Side-chain swaps in a nanobody against LYR motif-containing protein 2

Target, LYR motif-containing protein 2 from Agaricomycetes: MLTLQHFVLRTKALNMYRAAIRTSKGIPDPTARRETIAWIRTEFEQAGQLEDIDAIKSRLSSLRRDLKEILPSFGLTSSKSDHP

Starting binder, a 125-residue nanobody (VHH): QVQLQESGGGLVQPGGSLRLSCAASGLTLSRYAVGWFRQAPGKEREFVAMISRSGDDTDYADSVKGRFTISRDNGKNTVYLQMDSLKPEDTAVYYCAAGRDVGGLLKFALFYKSWGQGTQVTVSS

The site was mostly helical, comprising target residues T31, A32, E35, T36, W39, D66, E69 and I70, with I27 and D29 in a loop. It mixed hydrophobic surface with acidic side chains. The binder met it through the CDR3 loop, where every swap was made. Residues were numbered sequentially along each chain, without an antibody numbering scheme.

All structures and outcomes here were computed predictions, not laboratory measurements. Each trial made one swap in the running best and was compared with it.

Trial 1 swapped K to D at position 113, and predicted binding was much weaker. The binder's K113 had lain against the target's E69 and hydrogen-bonded to its backbone. With aspartate, the complex could not be modelled reliably. Placing a negative charge beside a glutamate was a likely cause.

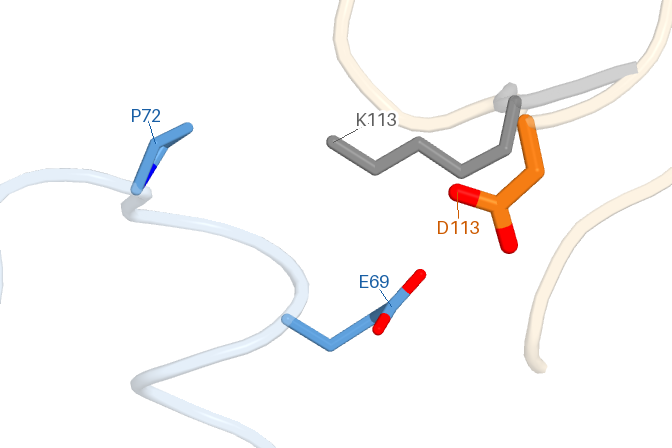
K to D at position 113, overlaid on the earlier pose near target E69 and P72, with the old side chain gray, the new one orange and target residues blue. Only one of the repeated predictions is pictured each time, with dashes for its possible hydrogen bonds; only those that persist from model to model count as bonds in the text.

Trial 2 swapped R to P at position 100, and predicted binding was stronger. The binder's R100 had contacted the target's D66 and E69 and formed a salt bridge with D66, but it also sat near the positive charge of target R65. Proline gave up the salt bridge and rested against E69. Relief from repulsion, or a stiffer loop, may have outweighed that loss. This design became the running best.

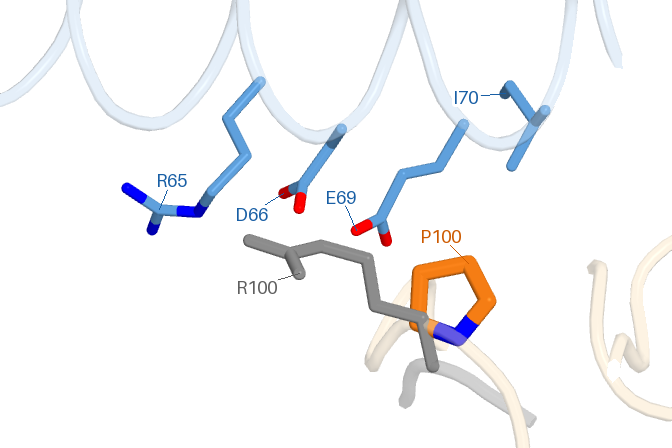
R to P at position 100, with target R65, D66, E69 and I70.

Trial 3, K to I at position 113, gave much weaker predicted binding. The lysine's contact and hydrogen bond with target E69 gave way to an uncertain placement of the binder. Isoleucine carries no charge, so repulsion could not be the explanation here. A branched hydrocarbon may simply have been a poor neighbor for the polar E69.

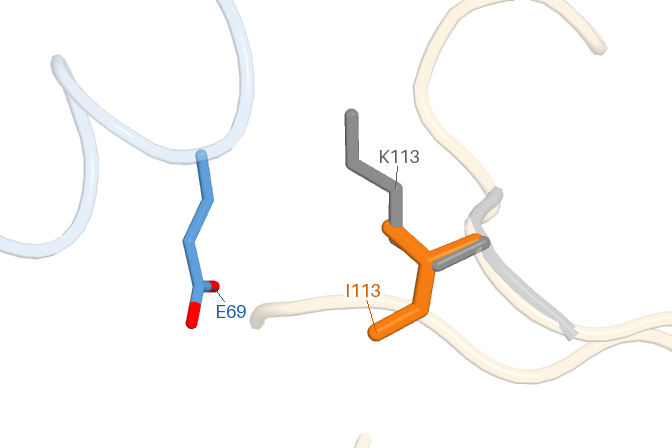
K to I at position 113, overlaid on the earlier pose beside target E69.

Trial 4 swapped L to Y at position 105, and predicted binding became much weaker. The binder's L105 had nestled against E35, T36 and W39 on a target helix. No dependable binding mode emerged with tyrosine, whose large, rigid ring may not have fitted that space.

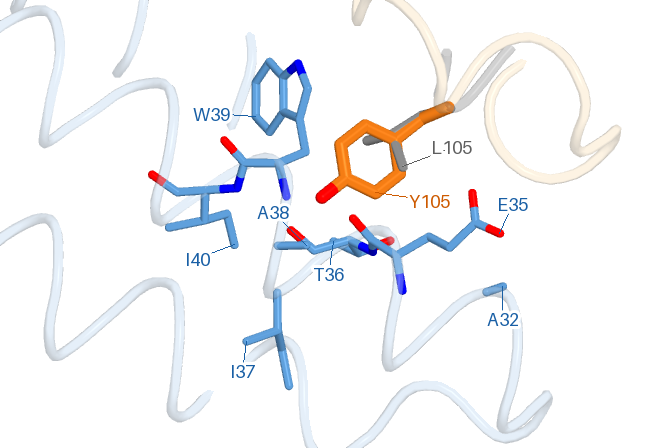
L to Y at position 105, overlaid on the earlier pose among target residues including E35, T36 and W39.

Trial 5, L to V at position 105, also left predicted binding much weaker. The leucine's fit against target E35, T36 and W39 again gave way to an unresolved arrangement. Valine is hydrophobic too, but is shorter and branches nearer the backbone. Together with the tyrosine result, this suggested that leucine's particular length and shape mattered.

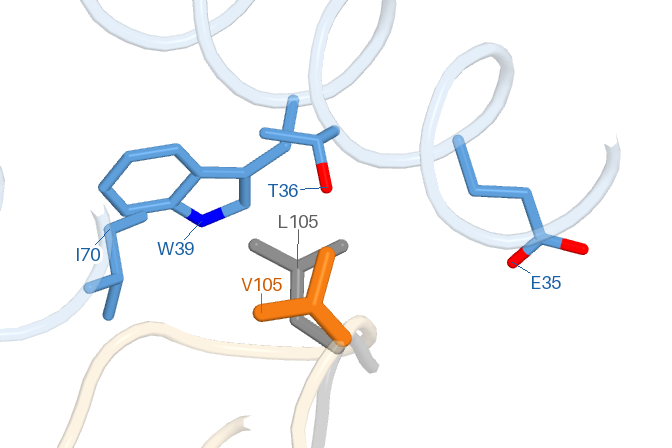
L to V at position 105, overlaid on the earlier pose with target E35, T36, W39 and I70.

Trial 6 swapped F to V at position 111, and predicted binding grew stronger. Both side chains lay against the target's I70. Elsewhere in the binder, P100 now reached I70 as well, while K113 lost its hydrogen bond to the E69 backbone. The smaller side chain may have let the loop settle more closely around I70. Valine was carried forward alongside P100.

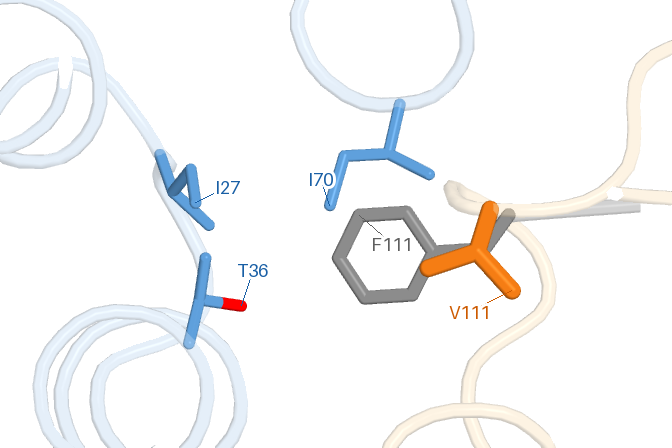
F to V at position 111, with target I27, T36 and I70.

Trial 7 swapped V to Y at position 111, and predicted binding was weaker. Tyrosine kept the contact with target I70 and added a hydrogen bond to T36. The binder's K113 regained its bond to the E69 backbone, but P100 no longer touched I70. Both aromatic residues at position 111 thus went with the same arrangement, suggesting that close hydrophobic fit around I70 counted for more than the extra hydrogen bonds.

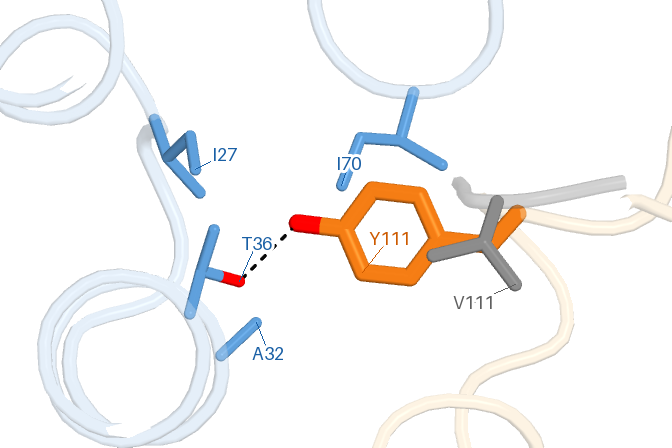
V to Y at position 111, with target I27, A32, T36 and I70.

Trial 8, P to R at position 100, made predicted binding much weaker. Proline had been resting against the target's E69 and I70. The restored arginine contacted R65, D66 and E69 and re-formed the salt bridge with D66, but it missed I70 and again brought its charge close to R65. The preference for proline therefore held with either phenylalanine or valine at binder position 111.

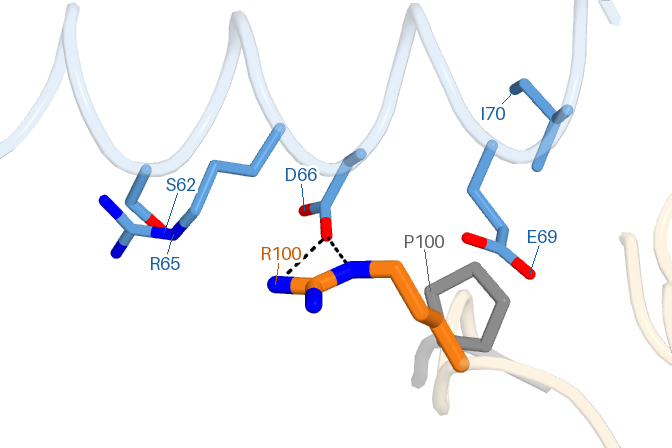
P to R at position 100, with target S62, R65, D66, E69 and I70.

Trial 9 swapped V to D at position 102, and much weaker binding was predicted. The binder's V102 had sat against target W39 and D66, with its backbone hydrogen-bonded to W39. The variant had no trustworthy placement. Aspartate probably both removed a hydrophobic partner for the tryptophan and set a negative charge against D66.

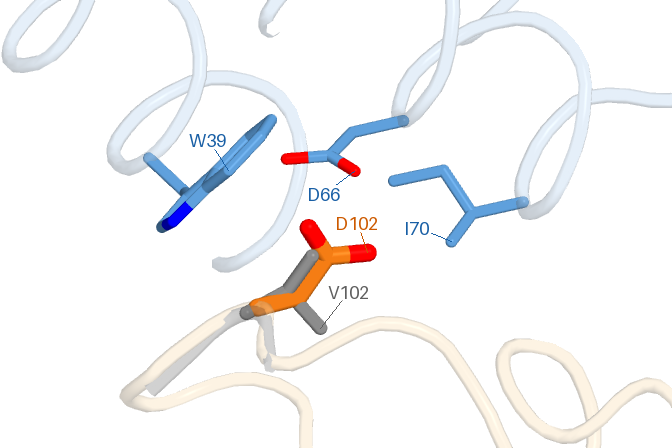
V to D at position 102, overlaid on the earlier pose with target W39, D66 and I70.

Trial 10, F to H at position 108, resulted in weaker predicted binding. The binder's F108 had covered the target's T31, A32 and E35. Histidine stayed against T31 and A32 and formed a hydrogen bond with E35. That bond apparently did not compensate for a smaller, more polar ring.

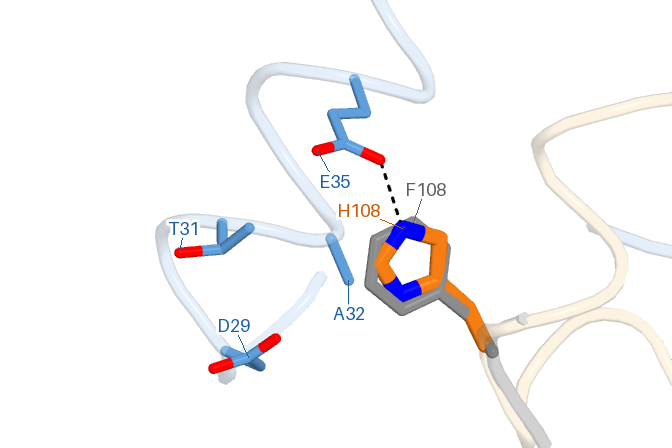
F to H at position 108, with target D29, T31, A32 and E35.

Trial 11 swapped G to T at position 104, and predicted binding was much weaker. The binder's G104 had only grazed target E35, and with threonine the binder's placement became uncertain. So slight a contact did not explain the loss. Threonine, which branches next to the backbone, may have disfavored the shape the loop needed here.

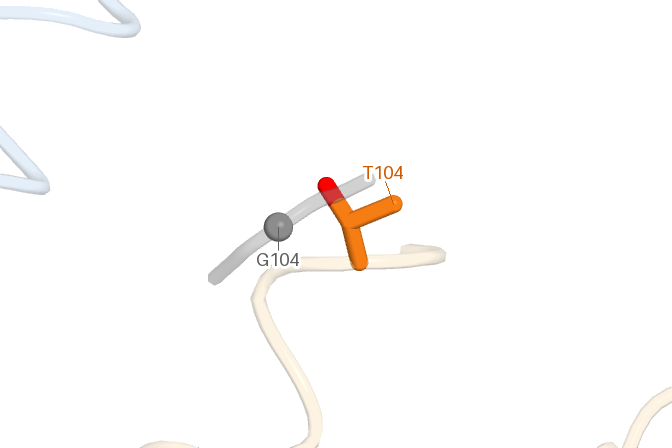
G to T at position 104, with no target residue near enough to be drawn.

Trial 12, L to I at position 110, left predicted binding much weaker. The binder's L110 had lightly brushed the target's I27, A32 and I70. Isoleucine held no consistent contact with the target, and the binder shifted position. Because the two residues are isomers, the difference probably lay in shape, with isoleucine reaching less well toward this hydrophobic patch.

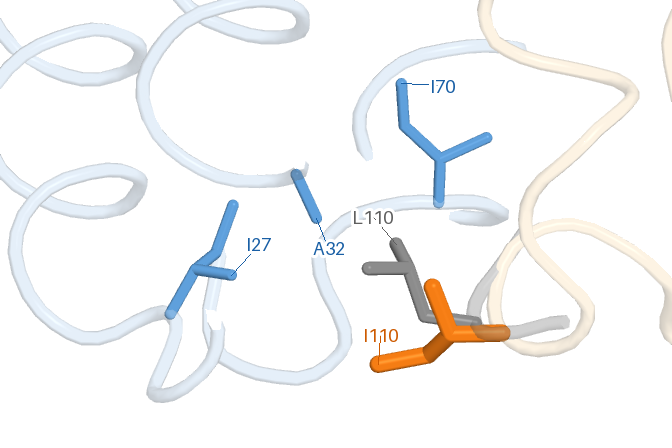
L to I at position 110, with target I27, A32 and I70.

Trial 13 swapped F to R at position 108, and predicted binding turned much weaker. The ring's contacts with target T31, A32 and E35 were not replaced by any reliable arrangement. Although the acidic D29 and E35 lay nearby, a flexible, charged side chain seemed unable to stand in for a flat hydrophobic face.

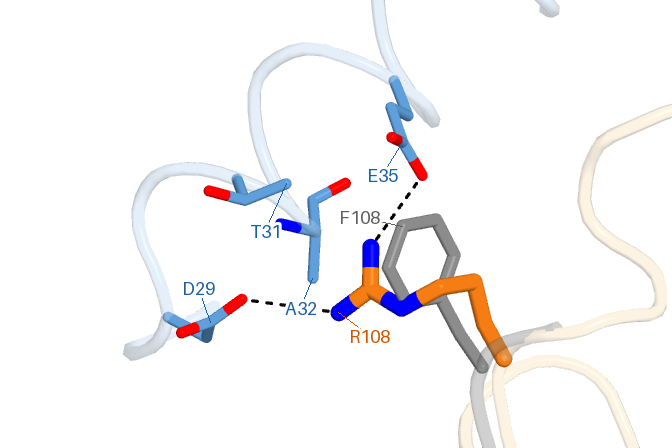
F to R at position 108, with target D29, T31, A32 and E35.

Trial 14 swapped L to W at position 110, and predicted binding was much weaker. Tryptophan made full contact with the target's I27, A32 and I70, which leucine had only brushed, and the binder's K113 regained its hydrogen bond to the E69 backbone. These gains did not account for the outcome. The double ring may have been too bulky to fit without strain.

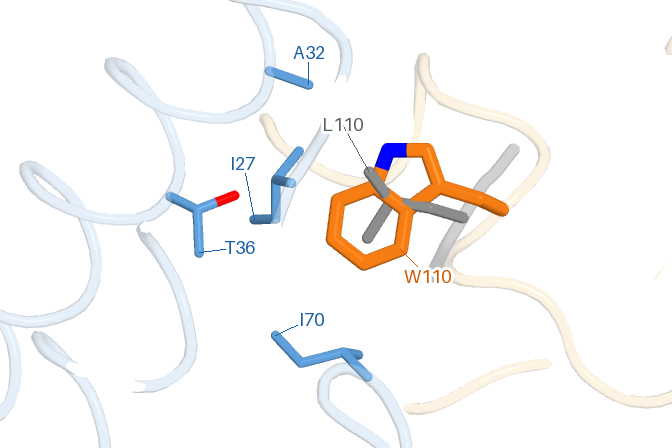
L to W at position 110, with target I27, A32, T36 and I70.

Trial 15 swapped G to P at position 104, and predicted binding was stronger. Where glycine had grazed the target's E35, proline leaned against W39. Proline rings often stack well on aromatic side chains, and they also restrict the backbone. Either effect could have helped, and the contrast with threonine suggested that added bulk alone was not enough. P104 joined P100 and V111 in the running best.

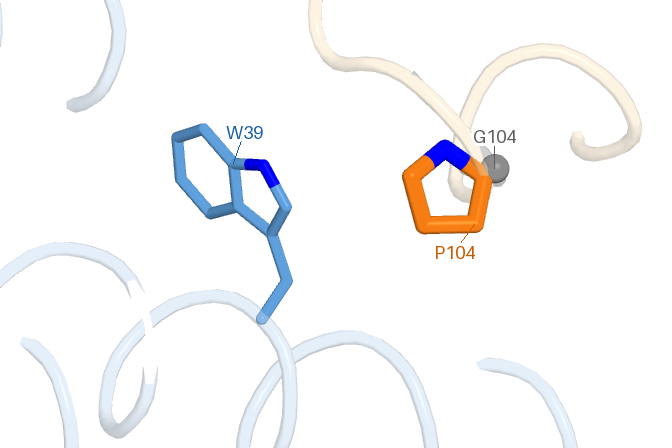
G to P at position 104, with target W39.

Trial 16, L to F at position 110, gave stronger predicted binding. Phenylalanine turned leucine's marginal contact with target I27, A32 and I70 into a close fit. Tryptophan had reached the same residues, so a single ring appeared to be the better size, although tryptophan had been tried before P104 was present. F110 was kept in the running best.

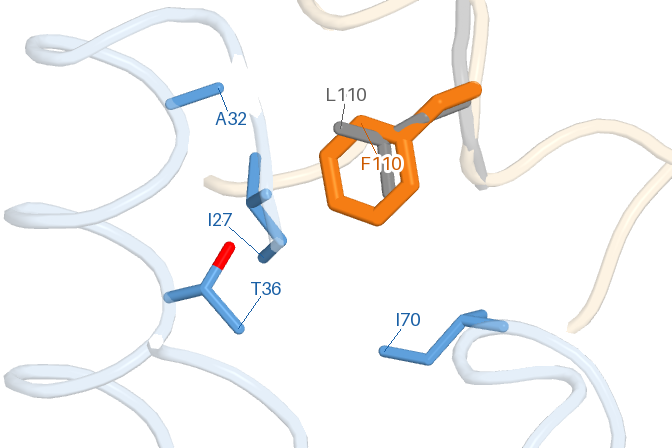
L to F at position 110, with target I27, A32, T36 and I70.

Trial 17 swapped K to S at position 113, and predicted binding was about the same. In the running best, lysine lay against target E69 without a hydrogen bond. Serine kept that contact and added a hydrogen bond to E69. A positive charge was thus dispensable in this design. Taken with aspartate and isoleucine in earlier designs, this pointed to a preference for polar, non-acidic side chains. Lysine was retained.

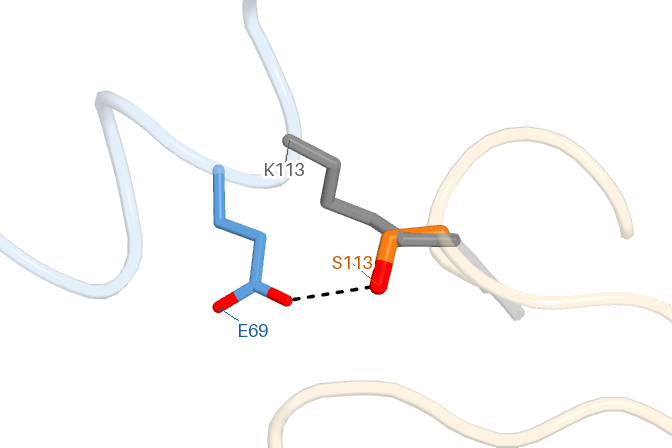
K to S at position 113, with target E69.

Trial 18, F to E at position 108, made predicted binding much weaker. Glutamate only skimmed the target's T31, A32 and E35, which the ring had covered. The binder also lost the contact between P104 and target W39, and the salt bridge between K107 and target E35. Loss of the hydrophobic face, compounded by repulsion from E35, probably loosened this stretch of the loop.

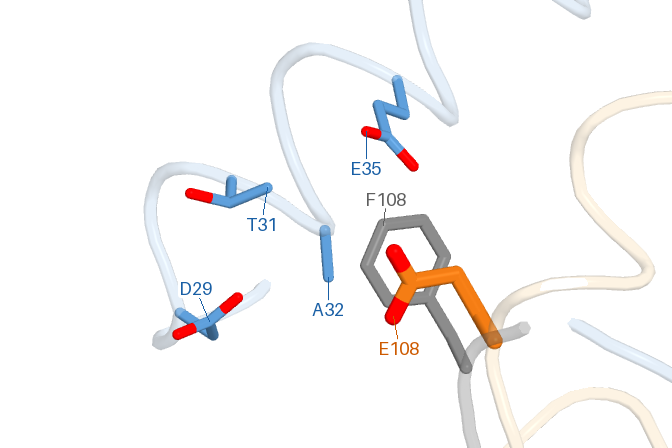
F to E at position 108, with target D29, T31, A32 and E35.

Trial 19 swapped F to Y at position 110, and predicted binding was essentially unchanged. Tyrosine preserved the ring's contacts with the target's I27, A32 and I70, and its hydroxyl allowed a hydrogen bond to T36. The bond may have done no more than repay the cost of taking that hydroxyl out of water. Phenylalanine stayed in the running best.

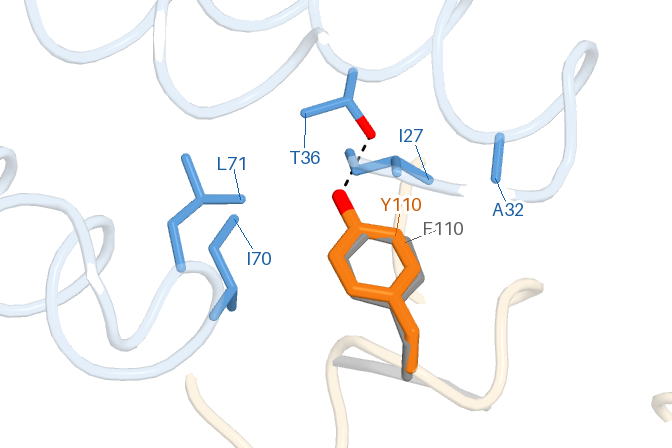
F to Y at position 110, with target I27, A32, T36, I70 and L71.

The best design overall came from trial 16. It carried R to P at position 100, G to P at position 104, L to F at position 110 and F to V at position 111. Its interface was modelled with confidence, and its predicted binding was much stronger than that of the starting nanobody.

Final sequence: QVQLQESGGGLVQPGGSLRLSCAASGLTLSRYAVGWFRQAPGKEREFVAMISRSGDDTDYADSVKGRFTISRDNGKNTVYLQMDSLKPEDTAVYYCAAGPDVGPLLKFAFVYKSWGQGTQVTVSS

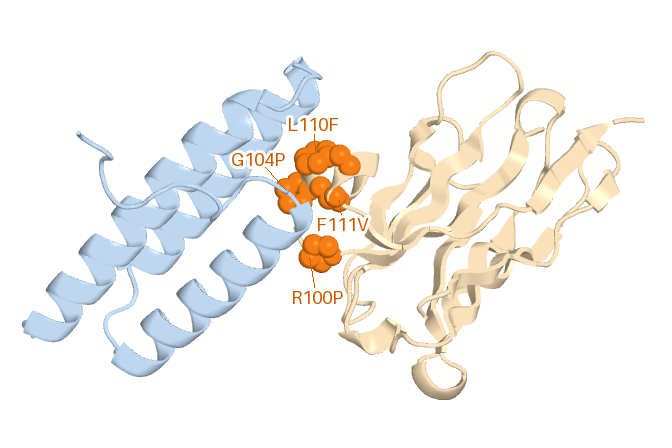
The whole final complex, with the target pale blue, the binder pale orange and the side chains that differ from the start as orange spheres.

The predictions favored a CDR3 with closely sized hydrophobic side chains. Around the target's W39, these were valine at binder position 102, proline at 104 and leucine at 105. Around the target's I70, they were proline at 100, a compact valine at 111, and phenylalanine or tyrosine at 110, which also reached I27 and A32. Phenylalanine at 108 was preferred over target T31, A32 and E35. Lysine or serine suited position 113 beside target E69. The binder's K107 formed a salt bridge with target E35, but it was never swapped, so its contribution was untested.

The predictions disfavored acidic side chains at binder positions 102, 108 and 113, each near a target carboxylate, and arginine at 100, near target R65. They also went against histidine or arginine at 108, threonine at 104, isoleucine at 113, and hydrophobic or aromatic residues of ill-matched shape: valine or tyrosine at 105, isoleucine or tryptophan at 110, and aromatic rings at 111. At this site, predicted binding followed hydrophobic fit more closely than added hydrogen bonds or salt bridges.